A tyrosine on a loop of the target, an inorganic diphosphatase from Enterococcaceae, lies among all three binding loops (CDRs) of the starting nanobody. A second tyrosine, on a helix, and a patch rich in acidic residues complete the site. Every structure and change in binding described here is computed, not measured.

Target: MKQFKVNVTIDRPIGYVDSYQNEYPINYGYVEGIIAQDNEWQDVYLLTDDIISSQVVSANIIAIIVRDDDVEDKWVATTTQTTYSKEDIKKKTNFLEQYFNSSIILLD

Starting binder: QLQLVESGGGLVQAGGSMRLSCAASGTIDGRLVGWHRQAPGKQRELVAKILNSKSNYDDSVKGRFTISRDNTKNTVYLQMNSLKVEDTAVYYCAAGYLSARSPVYWGQGTQVTVSS

Predicted starting complex, target first:
């Protein structure tokens, strides 16, 4: 499956702390109008070294995280030309993925 | 709506043990459940959390507290050992999904008082 471009809306920027004290070391958000398996908008981890000054950014979807113990997949996007390995993605998303049995599918 | 009811609080001597229960009105499968506490004059703080079989603890309680769940009873427990006076607080449970757009449900709280 090839990489594709979307507009990501960032609602949990770097430094966000949720009700369970999970601190977000990377930007996190969703793609408006794309409905995931749970009938909610599609959630996206945003991996980037760029300074993000807008709530909505254009990004490439570079991977899909499949959770064996959840009904919905998560997308991984970047604004850069950086090639992220499965190991890179695992490290950067572990702050939430540590609670799930998940695997990573890299897009071409 | 999910309702959560805490129980098991009370008065205990320092060094003692106590187990708190959080009973849910519906399934907690797939929900992250946390125990929080609020001491007088302090902000509410997370003590422990559990999702599926994975748990995490605040540094102040590691090795002393254990969170566990029984999905067949829709109940989460907090086993508190080697209690200290600074553990005195109202303890609340909370449950919700990790999705940013899902609501988090809270219990009414149960008082734990640790006397010297």

Numbering runs sequentially along each chain, without an antibody scheme. All mutations are in the binder, and each trial is compared with the working design, the best so far.

Problem 1. Framework-adjacent Val33 in CDR1 grazes target Tyr20, while Lys54 in CDR2 contacts target Tyr99 and hydrogen-bonds to the Gln98 backbone. What happens to binding with Val33 to Tyr and Lys54 to Tyr?

Solution. Predicted binding deteriorates. No reliable bound structure emerges, so the contacts cannot show which new ring is responsible.

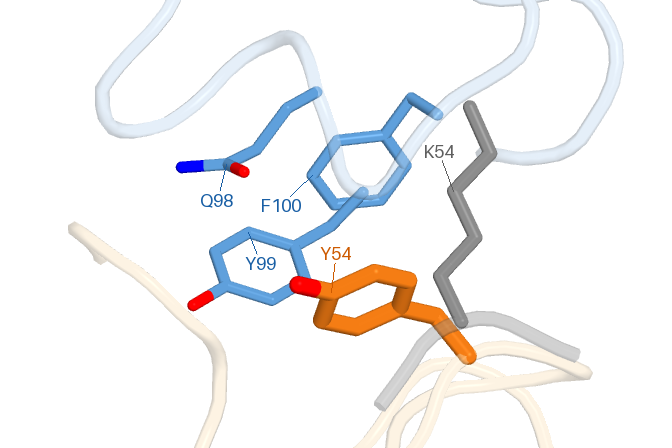
Lys54 to Tyr is shown near target Gln98, Tyr99 and Phe100, with the old side chain gray, the new one orange and target residues blue. Only one of the repeated predictions is pictured each time, with dashes for its possible hydrogen bonds; a bond that most other predictions lack is treated as absent in the text.

Problem 2. Consider Asn52 to Thr and Ser99 to His. Asn52 in CDR2 hydrogen-bonds to the backbone of target Tyr99, and Ser99 in CDR3 brushes target Arg12 and Asp43. Does the pair raise, lower or preserve binding?

Solution. It lowers predicted binding. The binder's placement becomes uncertain, leaving the cause unclear.

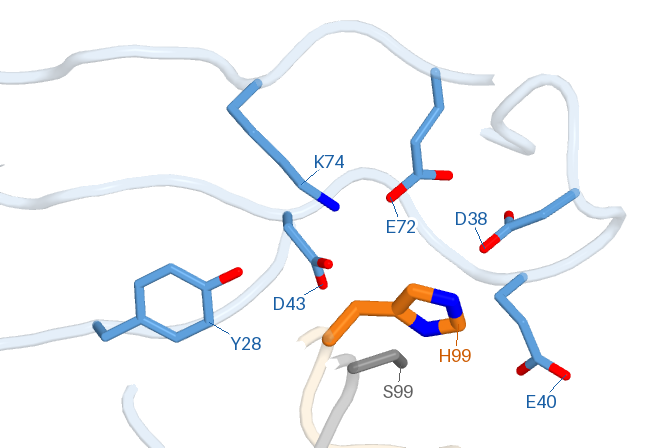
Ser99 to His appears beside target Asp38, Asp43 and Glu72.

Problem 3. Lys54 touches target Gln98 and Tyr99, and Leu98 in CDR3 rests against target Leu96 and Phe100. Is binding tighter with Lys54 to Tyr and Leu98 to His?

Solution. No, it is predicted to be weaker, with no dependable model of the complex. Polar histidine may suit that greasy surface poorly, but Tyr54 could equally be responsible.

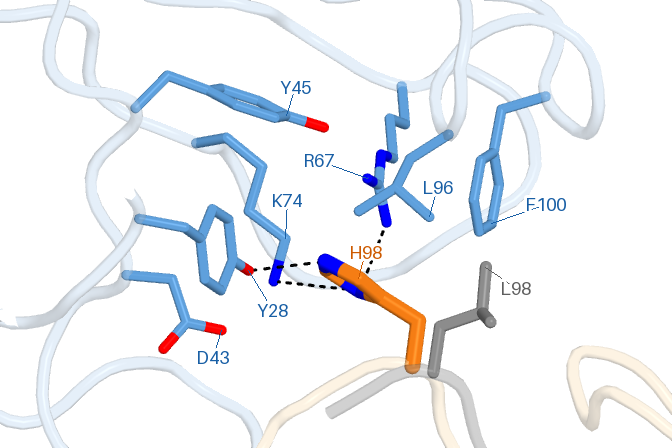
Leu98 to His is drawn with target Lys74, Leu96 and Phe100.

Problem 4. Lys54 lies against target Gln98 and Tyr99, while Ser99 scarcely reaches target Arg12 and Asp43. Which word fits binding after Lys54 to Val and Ser99 to Arg: stronger or weaker?

Solution. Much stronger, by prediction, and both mutations enter the working design. Val54 keeps contact with target Tyr99. Arg99 forms salt bridges with target Asp38, Asp43 and Glu72, despite the like charge of target Lys74 nearby. A long, positive side chain reaching this acidic patch plausibly explains the gain, though neither mutation is tested alone.

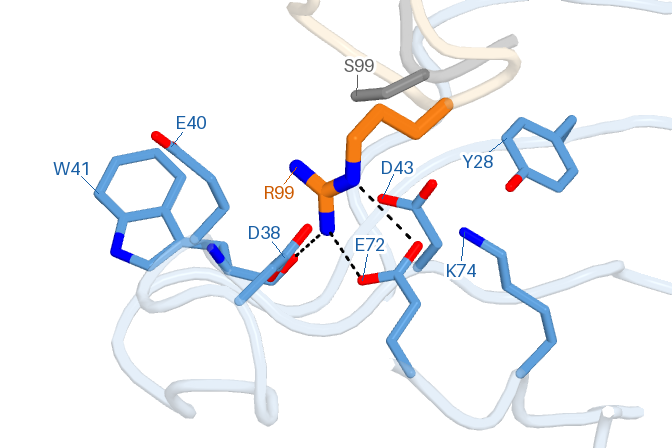
Ser99 to Arg is shown among target Asp38, Asp43, Glu72 and Lys74.

Problem 5. The backbone of Gly96 in CDR3 hydrogen-bonds to target Tyr20, and Arg99 pairs with the acidic patch. Is binding worse or better with Gly96 to Val and Arg99 to Met?

Solution. Far worse in the prediction, which finds no convincing bound arrangement. Methionine cannot form salt bridges, and valine may crowd the target tyrosine.

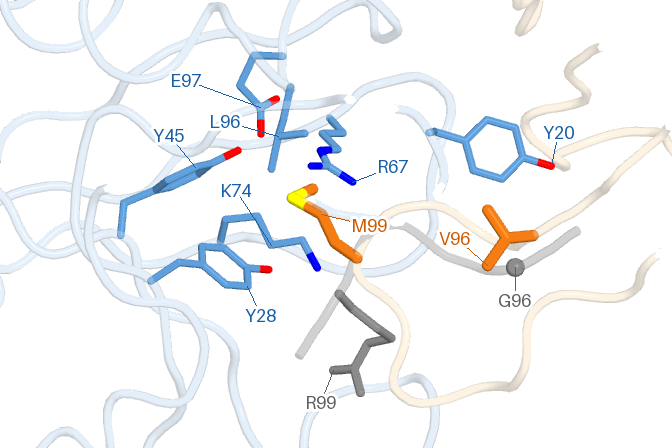
Gly96 to Val and Arg99 to Met appear with target Tyr20, Tyr28 and Lys74.

Problem 6. Asn56 in CDR2 hydrogen-bonds to target Tyr99, and Ala94 in CDR3 only skims target Tyr20. What happens with Asn56 to His and Ala94 to Leu?

Solution. Predicted binding improves, and both mutations are carried forward. His56 lies against target Tyr99 and hydrogen-bonds to target Gln98, while Leu94 presses on target Tyr20. The larger side chains probably cover the two tyrosines more fully.

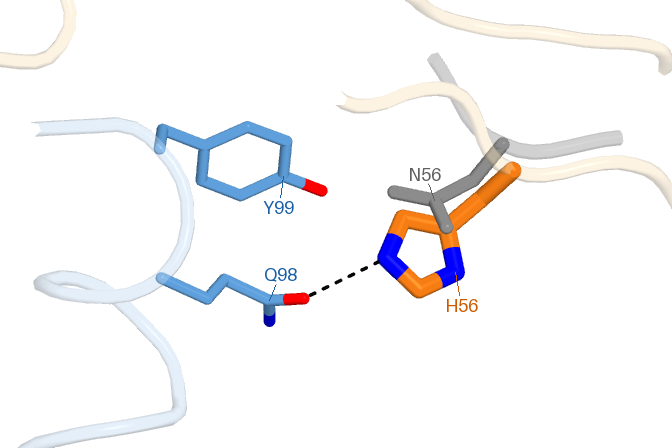
Asn56 to His is drawn beside target Gln98 and Tyr99.

Problem 7. Consider Leu32 to Met in CDR1 and Val104 to Thr in CDR3. Both old residues touch target Tyr20, and Val104 also meets target Ser19. Is binding raised, lowered or preserved?

Solution. Raised, according to the prediction, and the working design takes both. Met32 spans target Tyr20 and Tyr99 and makes a backbone hydrogen bond to the former, while Thr104 rests only on target Ser19. Flexible methionine may fit well between the rings, although threonine could share the credit.

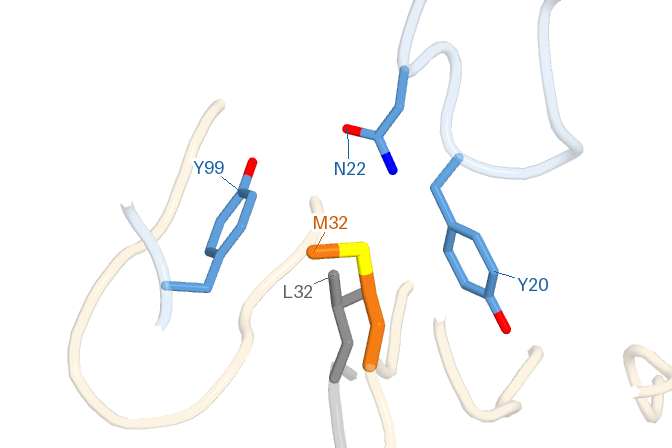
Leu32 to Met is shown with target Tyr20, Asn22 and Tyr99.

Problem 8. Lys49 in CDR2 hydrogen-bonds to target Asn22 and the Tyr20 backbone, and the binder's Gly96 backbone bonds to the same tyrosine. Do Lys49 to Gly and Gly96 to Pro tighten binding?

Solution. No, predicted binding is far weaker, and the binder cannot be placed reliably. Losing lysine's hydrogen bonds may hurt, as may proline's rigid backbone, which lacks an amide hydrogen.

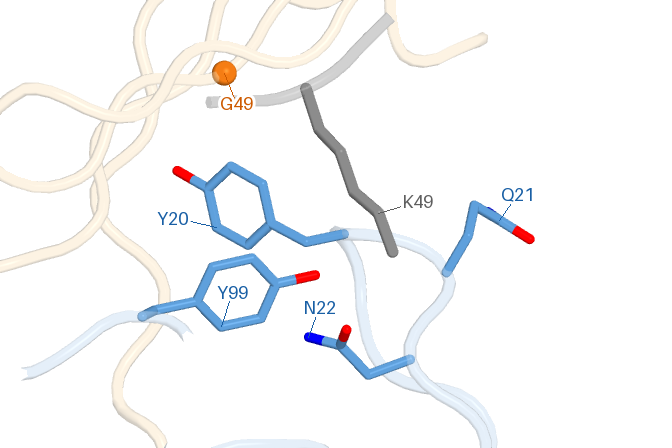
Lys49 to Gly appears near target Tyr20, Gln21 and Asn22.

Problem 9. Met32 touches target Tyr20 and Tyr99, and Val54 touches the latter. Is binding stronger or weaker after Met32 to Ile and Val54 to Phe?

Solution. Neither; it is predicted to be about equal, so the working design stands. Ile32 still spans both tyrosines. Phe54 adds contact with target Gln98, but His56 loses its hold on target Gln98 and Tyr99, so gains and losses may cancel.

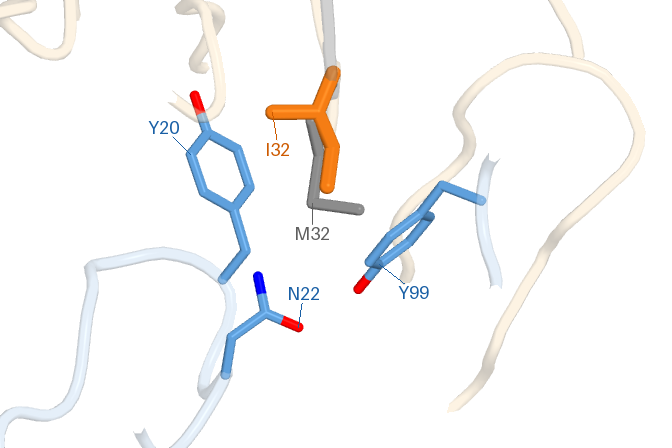
Met32 to Ile is drawn with target Tyr20, Asn22 and Tyr99.

Problem 10. Arg99 now forms salt bridges with target Asp38 and Glu72. Arg101, also in CDR3, pairs with target Glu40 and lies on target Tyr30 and Trp41. Is binding worse or better with Arg99 to Tyr and Arg101 to Lys?

Solution. Neither; computed binding is about the same, and the pair is not kept. Tyr99 of the binder contacts target Asp38 and Lys74 and hydrogen-bonds to target Asp70, while Lys101 retains the aromatic contacts. The salt bridges vanish, suggesting that reach and packing can substitute for charge pairing.

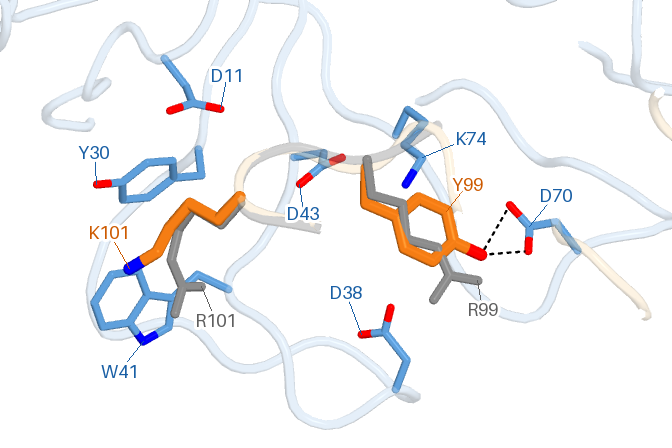
Arg99 to Tyr and Arg101 to Lys are shown with target Tyr30, Asp38, Trp41 and Asp70.

Problem 11. Leu94 sits against target Ser19 and Tyr20, and the Gly96 backbone bonds to that tyrosine. What happens with Leu94 to Met and Gly96 to Ser?

Solution. Predicted binding deteriorates sharply. Met94 keeps its contacts and Ser96 adds a hydrogen bond to target Tyr20, but binder Ala95 loses its own, and binder Thr104 leaves target Ser19. A side chain at 96 may disturb the loop, though these shifts hardly explain so large a loss.

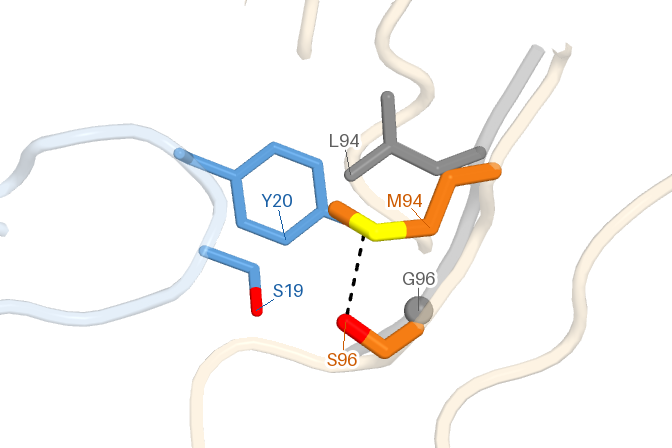
Leu94 to Met and Gly96 to Ser appear beside target Ser19 and Tyr20.

Problem 12. Consider Arg99 to Ser and Arg101 to Ser. Between them, the arginines pair with target Asp38, Glu40 and Glu72. Does the change raise, lower or preserve binding?

Solution. It lowers modelled binding. Ser99 hydrogen-bonds to target Asp43 and Glu72, but Ser101 hardly reaches the target. Serine seems too short to replace the salt bridges with packing.

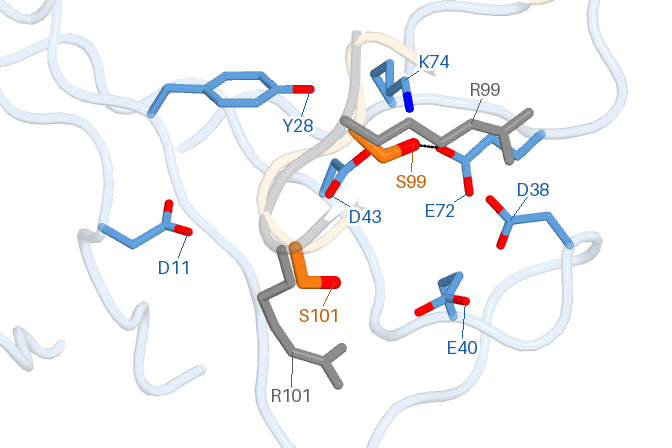
Arg99 to Ser and Arg101 to Ser are drawn among target Asp38, Glu40, Asp43 and Glu72.

Problem 13. Gly96 bonds through its backbone to target Tyr20, and Arg101 engages target Asp11, Tyr30, Glu40 and Trp41. Is binding tighter with Gly96 to Leu and Arg101 to Ala?

Solution. No, it is expected to be weaker. Leu96 trades the hydrogen bond for packing, and backbone bonds around target Tyr20 rearrange. Ala101 keeps only a backbone bond to target Asp11. Either change could account for the decline.

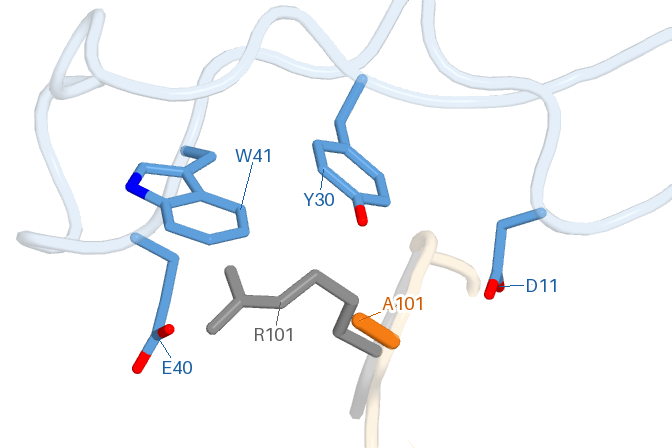
Arg101 to Ala is shown near target Asp11, Tyr30, Glu40 and Trp41.

Problem 14. His56 hydrogen-bonds to target Gln98 and Tyr99, and Arg99 pairs with target Asp38 and Glu72. Is binding stronger or weaker after His56 to Asn and Arg99 to Ser?

Solution. Weaker, by prediction. Asn56 retains just its bond to target Tyr99, and Ser99 just a backbone bond to target Arg12. These shorter, original residues probably engage too little surface.

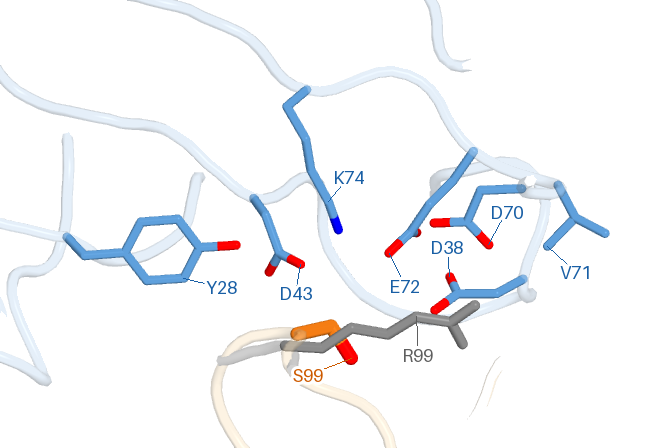
Arg99 to Ser appears with target Asp38, Asp43 and Glu72.

Problem 15. Met32 spans target Tyr20 and Tyr99, and Lys49 bonds to target Tyr20 and Asn22. Is binding worse or better with Met32 to Gly and Lys49 to Gly?

Solution. Predicted binding is far worse. Gly32 keeps only its backbone bond, Gly49 makes no lasting contact, and binder His56 loses its hydrogen bonds. Removing both side chains likely leaves a gap around target Tyr20.

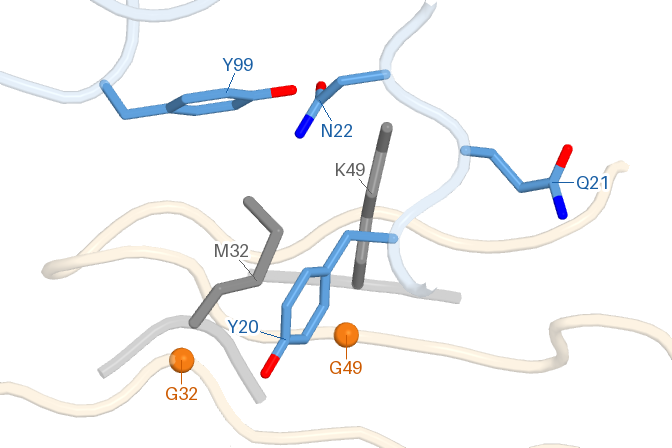
Met32 to Gly and Lys49 to Gly are drawn with target Tyr20, Asn22 and Tyr99.

Problem 16. Met32 and Val54 both touch target Tyr99, and Met32 also holds target Tyr20. What happens with Met32 to Phe and Val54 to Leu?

Solution. Computed binding deteriorates greatly. Phe32 touches both tyrosines and target Asn22 but loses the backbone bond to target Tyr20. Leu54 reaches target Gln98, to which His56 no longer bonds. Similar losses are tolerated in trial 9, so the contacts give no clear explanation; a rigid ring at 32 may be too bulky.

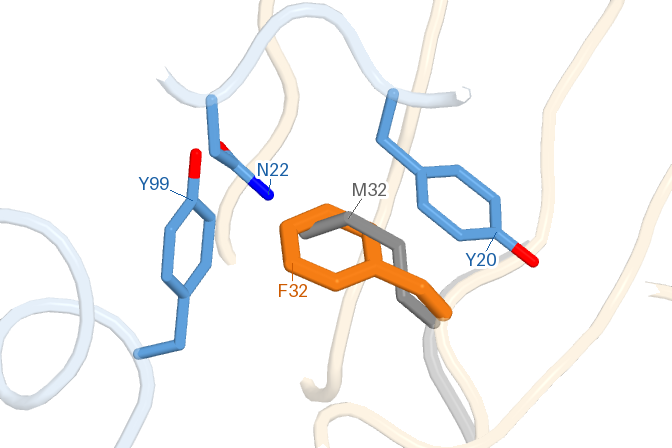
Met32 to Phe is shown beside target Tyr20, Asn22 and Tyr99.

The best design overall comes from trial 7 and is predicted to bind far better than the start. It carries Leu32 to Met, Lys54 to Val, Asn56 to His, Ala94 to Leu, Ser99 to Arg and Val104 to Thr.

Final binder: QLQLVESGGGLVQAGGSMRLSCAASGTIDGRMVGWHRQAPGKQRELVAKILNSVSHYDDSVKGRFTISRDNTKNTVYLQMNSLKVEDTAVYYCLAGYLRARSPTYWGQGTQVTVSS

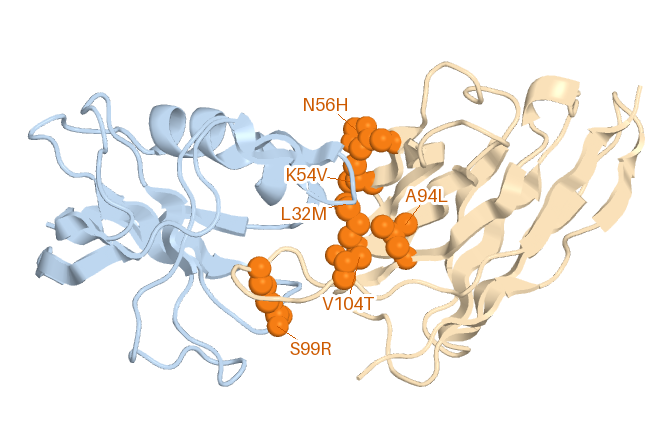
The whole final complex shows the target in pale blue, the binder in pale orange and the side chains that differ from the start as orange spheres.

The predictions favor a binder that closely surrounds target Tyr20, using methionine or isoleucine at 32, leucine at 94, a hydrogen-bonding lysine at 49 and glycine at 96. Against target Gln98 and Tyr99, they favor a compact valine at 54 beside histidine at 56. At the acidic patch, binder positions 99 and 101 do best with long side chains capable of polar contacts: two arginines, or tyrosine with lysine. Because mutations always come in pairs, each preference is an inference. On that evidence, the things to avoid are any side chain at 96, glycine at 49, glycine or phenylalanine at 32, and short residues at 99 and 101.